# Editing a minibinder against a bacterial nuclear transport factor 2 family protein

The starting design is a 63-residue minibinder with four β-strands. Its target is a bacterial protein of the nuclear transport factor 2 family, possibly a single domain of it.

Target sequence: MTEVIDRLVTAMNAHHLDAVTALIHQNYRSVQPAHPGRAFVGRDQMRANWEAMFAGIPDFHAAVTRSVQDGDTTWSEWHWSGTRSDGQPFEVRGVTLFRNHRRSDCSRATVFGGRRAAGCRHRRRR

Starting binder: MMTLSLLSVEARREGSRIYVRLRVRASRDDPRGDQDKVVDTTVEVEGDYQVDVMVEAEDFPRR

In silico complex, binder last:
Amino acid sequence: MTEVIDRLVTAMNAHHLDAVTALIHQNYRSVQPAHPGRAFVGRDQMRANWEAMFAGIPDFHAAVTRSVQDGDTTWSEWHWSGTRSDGQPFEVRGVTLFRNHRRSDCSRATVFGGRRAAGCRHRRRR
Amino acid sequence: MMTLSLLSVEARREGSRIYVRLRVRASRDDPRGDQDKVVDTTVEVEGDYQVDVMVEAEDFPRR
Repeated sequence: MTEVIDRLVTAMNAHHLDAVTALIHQNYRSVQPAHPGRAFVGRDQMRANWEAMFAGIPDFHAAVTRSVQDGDTTWSEWHWSGTRSDGQPFEVRGVTLFRNHRRSDCSRATVFGGRRAAGCRHRRRR
Repeated sequence: MMTLSLLSVEARREGSRIYVRLRVRASRDDPRGDQDKVVDTTVEVEGDYQVDVMVEAEDFPRR
């Protein structure tokens, strides 16, 4: 499990909207193939959707069950669960695919899209 | 209660496109009620990317 995914899981389970948003790429894309009209693009829309999700599912919980790096792509399997405020169960499985950056001293920072290298801790003092 | 599992994830990036194939199993207490779906999709991305492809329990009706 990559560091950025672990931080994302922690932020999601704390319902910490600002922390989740800070980890998400500006060009974030959400796709539900069975519900194409729910697809969206962008960090602003992601923030709005997650705000609604935390409000509508007060017991929202997210887990990553598996994570794999393949070249410059990281794949993470997700399980989201909870109870909607109307009592209906919420159960989601999905995969996150993101481009990881491994080309610089800060590649281990593993922020989505490489924009957040500020948390880089791999300074090896050459 | 229904449980969802990702049986396989196949994805490749070709320029601005990510091709994703998911095999998803909806499992119940009775194994004969299990349902599998293969979901194919193509996602257009620009530059760096982060893409979620999701399937919900409601995609496997049990009424």

All structures and binding effects here are computed by structure prediction, and none is measured.

The binder's fourth strand, Tyr49 to Glu56, runs between two target strands, making backbone hydrogen bonds to Arg29 and Val31 on one side and to Arg93, Val95, Leu97 and Arg99 on the other. The binder's first strand lies across target Trp75, Glu77 and Arg93, while its third touches target Pro33. Each mutant is compared with the parent, the best design up to that point.

## 1. p.Leu4Glu

Binder Leu4, in the first strand, packs against target Glu91 and Arg93 and makes a backbone hydrogen bond to the latter. For this mutant, we'd expect binding to be far weaker than the parent's. No reliable pose emerges. Glutamate probably gives up nonpolar packing while bringing a like charge close to Glu91.

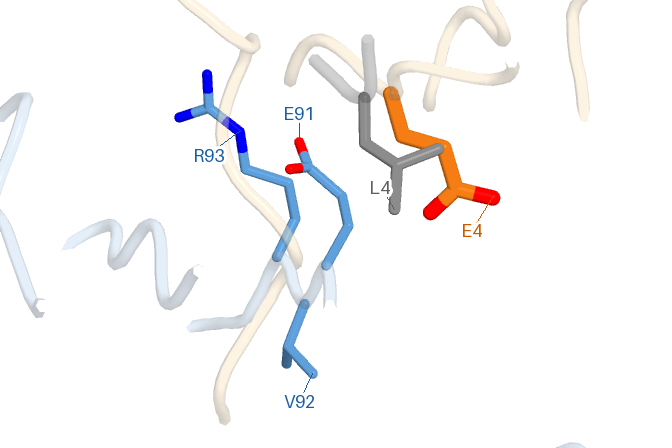
p.Leu4Glu overlaid on the parent's pose near target Glu91, Val92 and Arg93, with the old side chain gray, the new one orange and target residues blue. In every panel, a dashed line is a polar contact in that particular model; only those that persist from model to model count as bonds in the text.

## 2. p.Ala11Asn

Further along that strand, binder Ala11 rests on target Trp75. The likely effect of the edit is that binding gets neither stronger nor weaker. Asn11 touches target Leu97 instead, and binder Glu58 gains a salt bridge to target Arg84. The position seems to have room for a larger, polar residue.

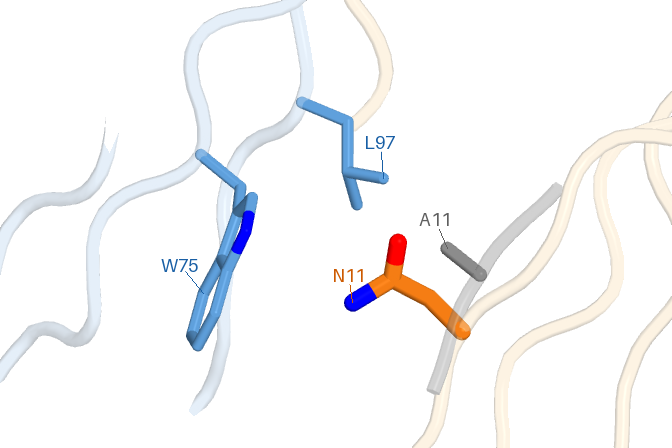
p.Ala11Asn with target Trp75 and Leu97.

## 3. p.Leu22Asp

Binder Leu22, in the second strand, packs against target Val95. Introducing aspartate sharply lowers the predicted affinity, and the binder cannot be placed with confidence. A carboxylate is costly to strip of water, and valine offers no polar partner in return.

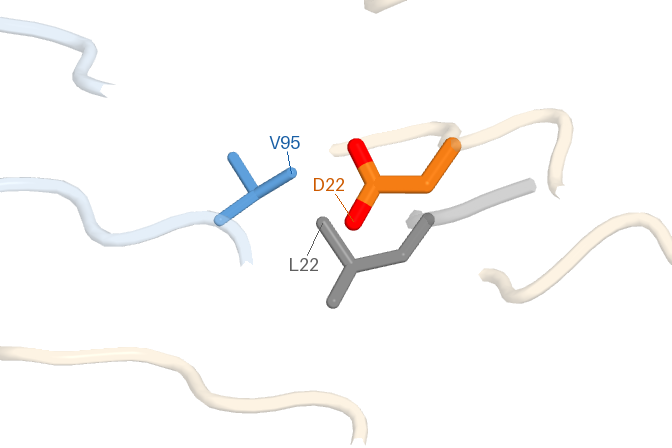
p.Leu22Asp with target Val95.

## 4. p.Asp52Ala

Midway along the fourth strand, binder Asp52 packs against and hydrogen-bonds to target Tyr28 and Thr96, while its backbone pairs with target Arg29 and Val31. We'd expect this mutant to bind more strongly than the parent, and it becomes the new parent.

Ala52 keeps the backbone pairing and the Tyr28 packing but loses both side-chain hydrogen bonds. Elsewhere, binder Ile18 reaches target Leu97 and the backbone of binder Gly47 bonds to target Arg99. The aspartate's hydrogen bonds may not have repaid the cost of burying its charge.

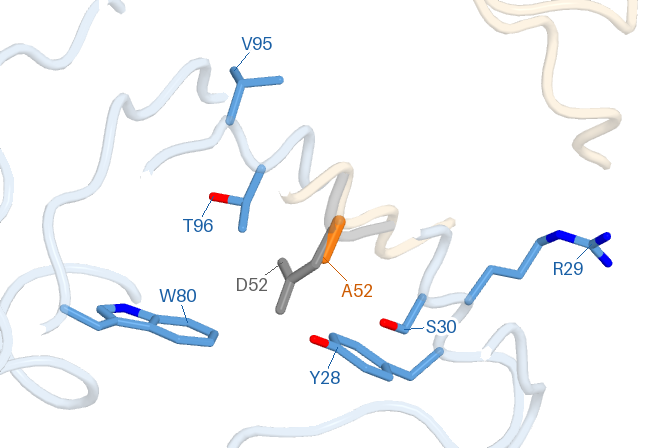
p.Asp52Ala among target Tyr28, Arg29, Ser30, Trp80, Val95 and Thr96.

## 5. p.Arg13Tyr

Binder Arg13, in the first strand, sits near the like charge of target Arg99. The likely effect of tyrosine is that binding stays about the same. Tyr13 only grazes target Asp70 and Thr73, and the repulsion it removes was presumably minor.

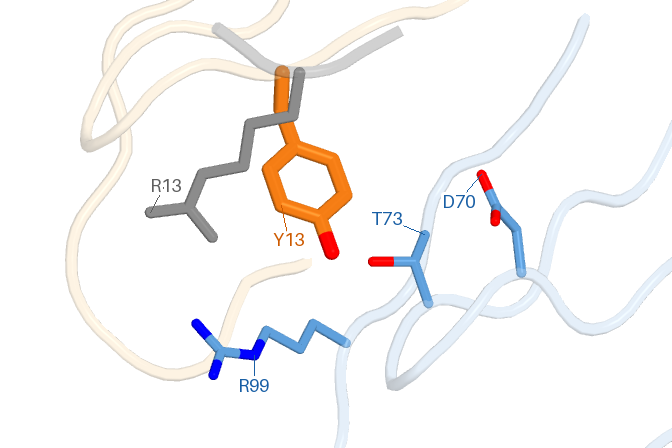
p.Arg13Tyr with target Asp70, Thr73 and Arg99.

## 6. p.Gly33Arg

Binder Gly33 lies in a loop with no persistent target contact. Introducing arginine leaves the predicted affinity essentially unchanged. Arg33 finds no partner on the target either, which probably explains the indifference.

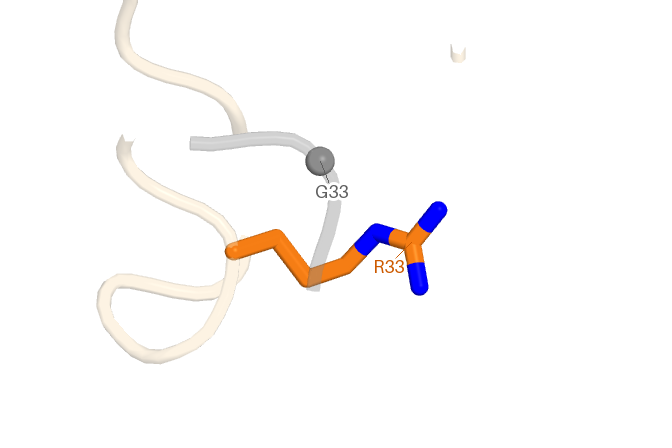
p.Gly33Arg, with no target residue close enough to draw.

## 7. p.Val51Leu

Binder Val51 pairs with target Leu97, backbone to backbone. For the leucine mutant, we'd expect binding on par with the parent's. Leu51 keeps the pairing and adds packing against target Arg29, while binder Ile18 slips off target Leu97. The small gains and losses appear to cancel.

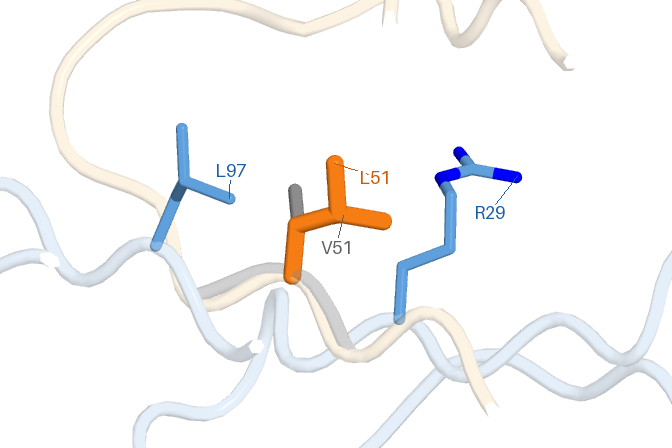
p.Val51Leu with target Arg29 and Leu97.

## 8. p.Glu10Thr

Binder Glu10 is in the first strand but has no lasting contact with the target. The edit likely makes little difference to binding. Thr10 also stays clear, consistent with a side chain that points away from the interface.

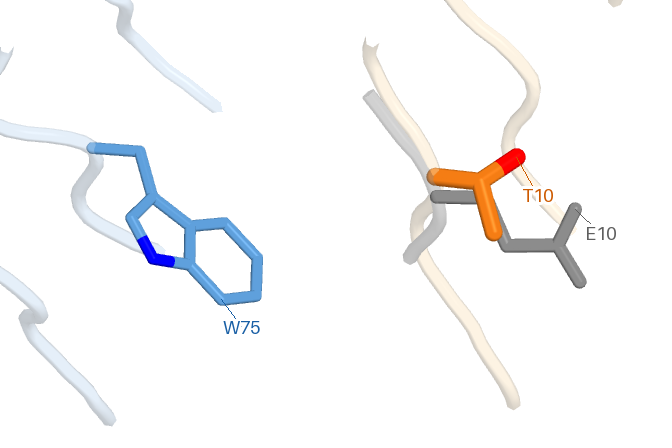
p.Glu10Thr near target Trp75.

## 9. p.Thr41Ile

Binder Thr41, in the third strand, packs against target Pro33. Introducing isoleucine greatly lowers the predicted affinity and leaves no dependable pose. Both residues are β-branched, so the extra bulk or the missing hydroxyl may be responsible, but the contacts do not settle it.

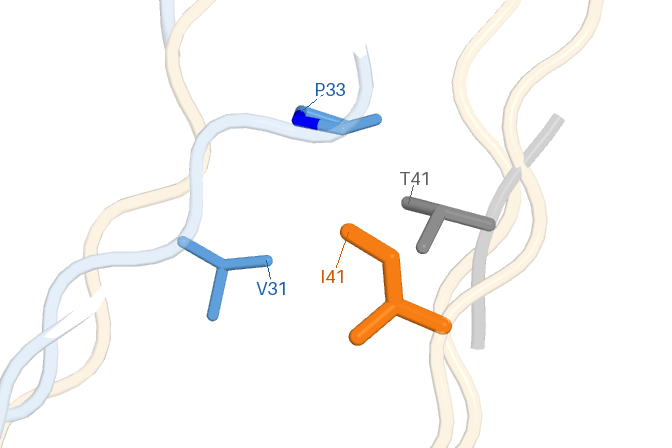
p.Thr41Ile with target Val31 and Pro33.

## 10. p.Tyr49Trp

Binder Tyr49 opens the fourth strand, hydrogen-bonding to target Thr73, packing on target Leu97 and Arg99, and pairing with the Arg99 backbone. We'd expect the mutant to bind about as well as the parent. Trp49 retains that packing and pairing, and trades the Thr73 hydrogen bond for packing on Thr73 and target Phe98. A broad aromatic face may matter more here than the hydroxyl.

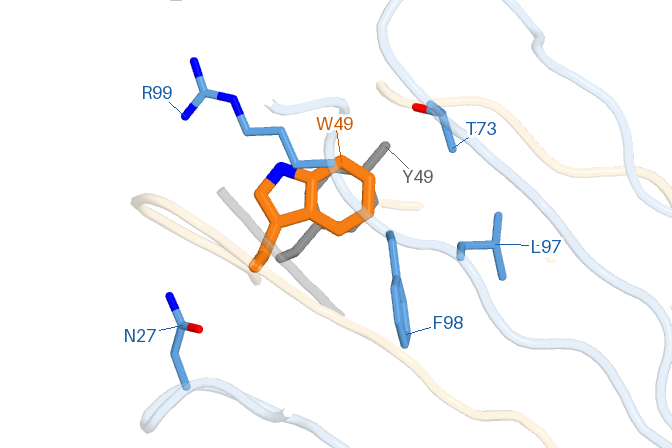
p.Tyr49Trp among target Asn27, Thr73, Leu97, Phe98 and Arg99.

## 11. p.Glu46Lys

Binder Glu46, in the loop before the fourth strand, holds no regular target contact. The likely effect of reversing its charge is that binding stays level. Lys46 just brushes target Asn27, and a few packing contacts of binder Ile18 and Asp48 lapse. The side chain is probably too exposed for its charge to count.

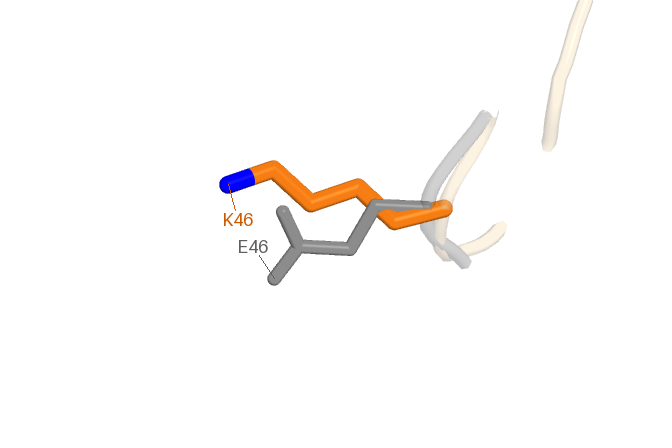
p.Glu46Lys with the parent overlaid on the new pose and no target residue close enough to draw.

## 12. p.Val55Arg

Binder Val55 pairs its backbone with target Arg93. Introducing arginine causes a steep drop in predicted affinity. The complex has no convincing pose. Valine favors strand geometry, whereas a long, charged side chain may crowd the site or repel Arg93.

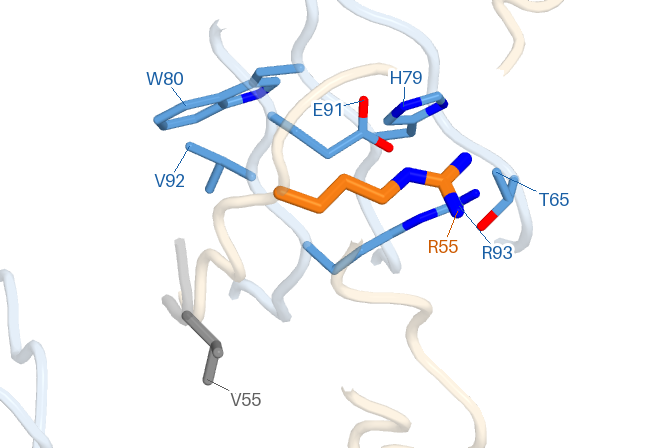
p.Val55Arg overlaid on the parent's pose near target His79, Trp80, Glu91, Val92 and Arg93.

## 13. p.Gln50Lys

Binder Gln50 hydrogen-bonds to the backbone of target Leu23 and His25, packs on target Ile24, His25, Tyr28 and Phe98, and pairs with target Arg29. For this mutant, we'd expect binding comparable to the parent's. Lys50 keeps most of the packing, bonds to the target Gln26 backbone instead, and pairs with target Asn27 as well as Arg29. These substitutes may offset the lost amide bonds.

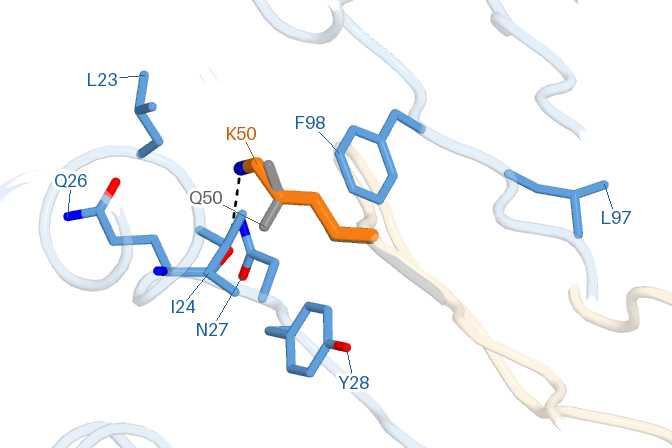
p.Gln50Lys among target Leu23, Ile24, Gln26, Asn27, Tyr28 and Phe98.

## 14. p.Ala11Arg

In the current parent, binder Ala11 touches target Leu97. The likely effect of arginine is that binding gets stronger, and the mutant takes over as parent, carrying p.Asp52Ala with it.

Arg11 packs against target Trp75 and Asp70 and forms a salt bridge with Asp70. Binder Arg13 also no longer sits close to target Arg99. Arginine's length and charge plausibly explain why it helps where asparagine did not: it can lie along the tryptophan and still reach the carboxylate.

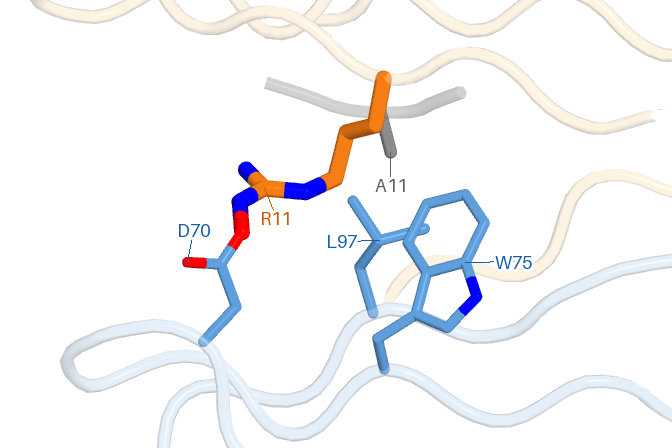
p.Ala11Arg with target Asp70, Trp75 and Leu97.

## 15. p.Ala57Gly

Binder Ala57, just past the fourth strand, makes a backbone hydrogen bond with target Glu91. Introducing glycine lowers the predicted affinity severely, and no trustworthy pose remains. Glycine could make the same bond, so its flexibility may be what loosens the end of the strand.

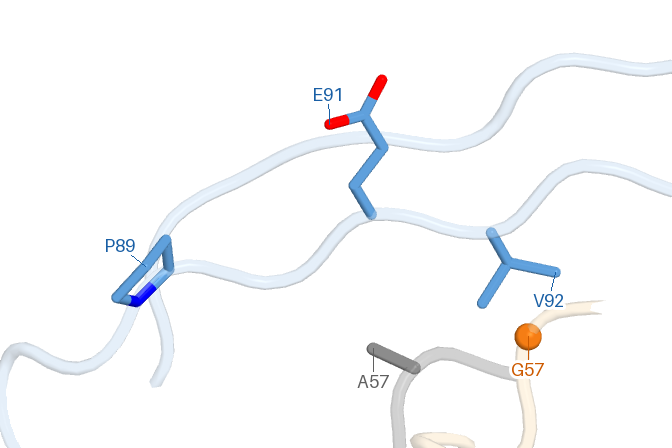
p.Ala57Gly with target Pro89, Glu91 and Val92.

## 16. p.Asp59Pro

Binder Asp59, in the same loop, rests against target Ala34. We'd expect the proline mutant to bind much more weakly than the parent. Pro59 has no stable target contact. Binder Glu58 loses its salt bridges to target Arg38 and Arg84, and binder Asp48 loses its bridge to target Arg99. Proline may redirect the loop, pulling Glu58 from its partners.

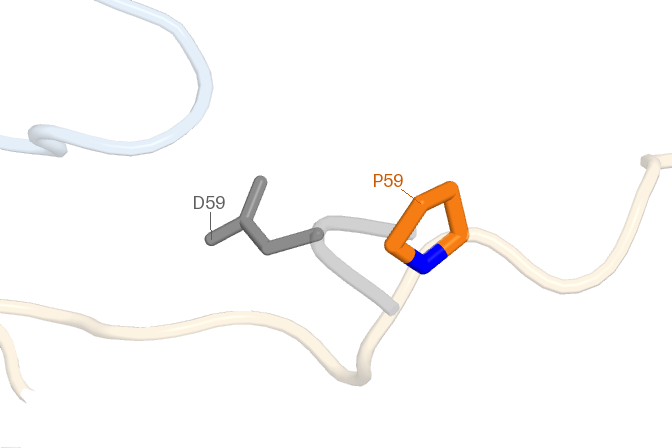
p.Asp59Pro with the parent overlaid on the new pose and no target residue close enough to draw.

## 17. p.Asp48Thr

Binder Asp48, just before the fourth strand, forms a salt bridge with target Arg99, packs on and hydrogen-bonds to target His101, and makes a backbone bond to target Asn27. The likely effect of threonine is that binding gets far weaker. The binder's placement becomes uncertain. Threonine cannot make the salt bridge, and its branching may suit the loop poorly.

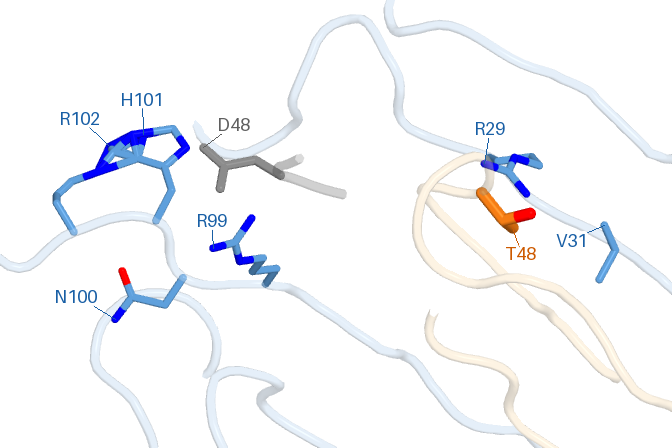
p.Asp48Thr overlaid on the parent's pose near target Arg29, Arg99, Asn100, His101 and Arg102.

## 18. p.Gln50Lys

This edit returns on the parent carrying Arg11, where binder Gln50 still bonds to the backbone of target Leu23 and His25 and packs as before. Introducing lysine now lowers the predicted affinity by a wide margin.

Lys50 pairs with target Asn27 and Arg29 and packs on target Tyr28 and Phe98, but this time lacks the Gln26 bond and Ile24 packing. Binder Asp48 also loses its salt bridge to target Arg99. Lysine seems tolerable only when it finds replacement contacts, though why it misses them on this parent is unclear.

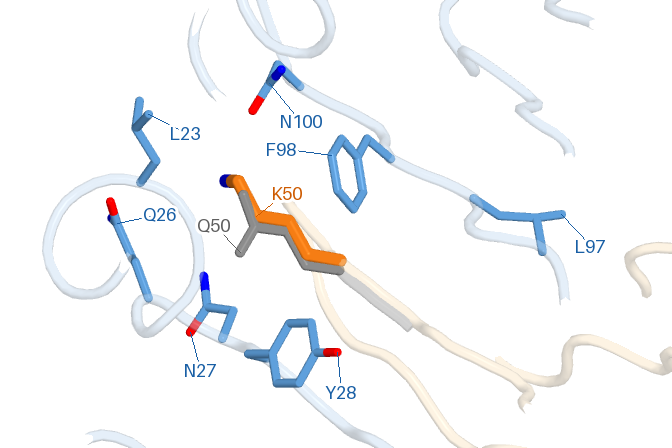
p.Gln50Lys among target Leu23, Gln26, Asn27, Tyr28, Phe98 and Asn100.

## 19. p.Ala57Pro

The parent's Ala57 holds the backbone bond to target Glu91. For the proline mutant, we'd expect binding far below the parent's. Pro57 touches Glu91 but, lacking an amide hydrogen, loses the bond. Binder Leu4 also shifts off target Glu91 and Val92. Taken with the glycine mutant, this suggests the position needs a backbone that is both steady and able to donate a hydrogen bond.

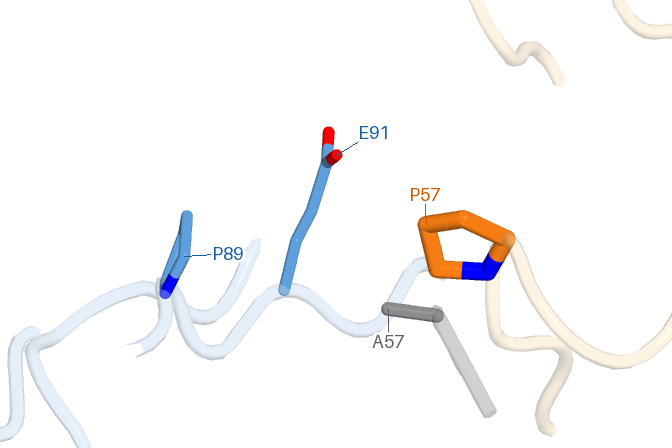
p.Ala57Pro with target Pro89 and Glu91.

## The final design

The best design overall is mutant 14, p.Ala11Arg + p.Asp52Ala. It has a confidently modelled interface and is predicted to bind far more strongly than the starting design.

Final binder: MMTLSLLSVERRREGSRIYVRLRVRASRDDPRGDQDKVVDTTVEVEGDYQVAVMVEAEDFPRR

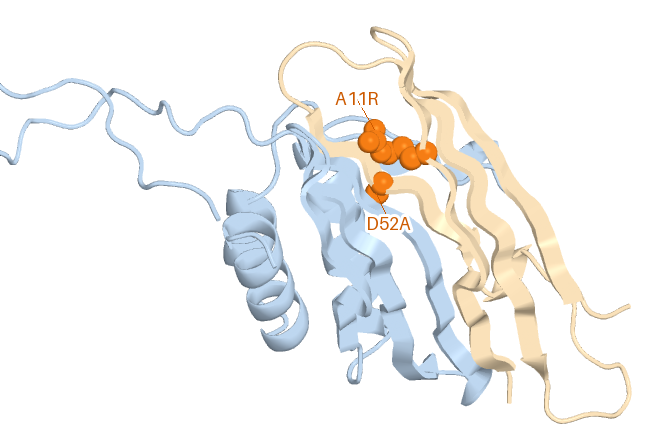
The final complex, with the target pale blue, the binder pale orange and the side chains that differ from the start as orange spheres.

## What this target wants

The predictions favor a binder strand, positions 49 to 57, that pairs with target strands on both sides. Along it, they favor an aromatic residue at 49, glutamine at 50, valine or leucine at 51, alanine over aspartate at 52, valine at 55 and alanine at 57.

Around that strand, they favor opposite charges within reach of each other: binder Arg11 with target Asp70, binder Asp48 with target Arg99, and binder Glu56 and Glu58 with target Arg38 and Arg84, although those two glutamates were never edited. Binder Leu4 and Leu22 supply nonpolar packing, and Thr41 suits target Pro33. Binder positions 10, 13, 33 and 46 tolerate the edits tried.

The predictions argue against acids at binder positions 4 and 22, isoleucine at 41, threonine at 48, arginine at 55, glycine or proline at 57, and proline at 59. Lysine at 50 is a risk, since its predicted effect depends on the parent.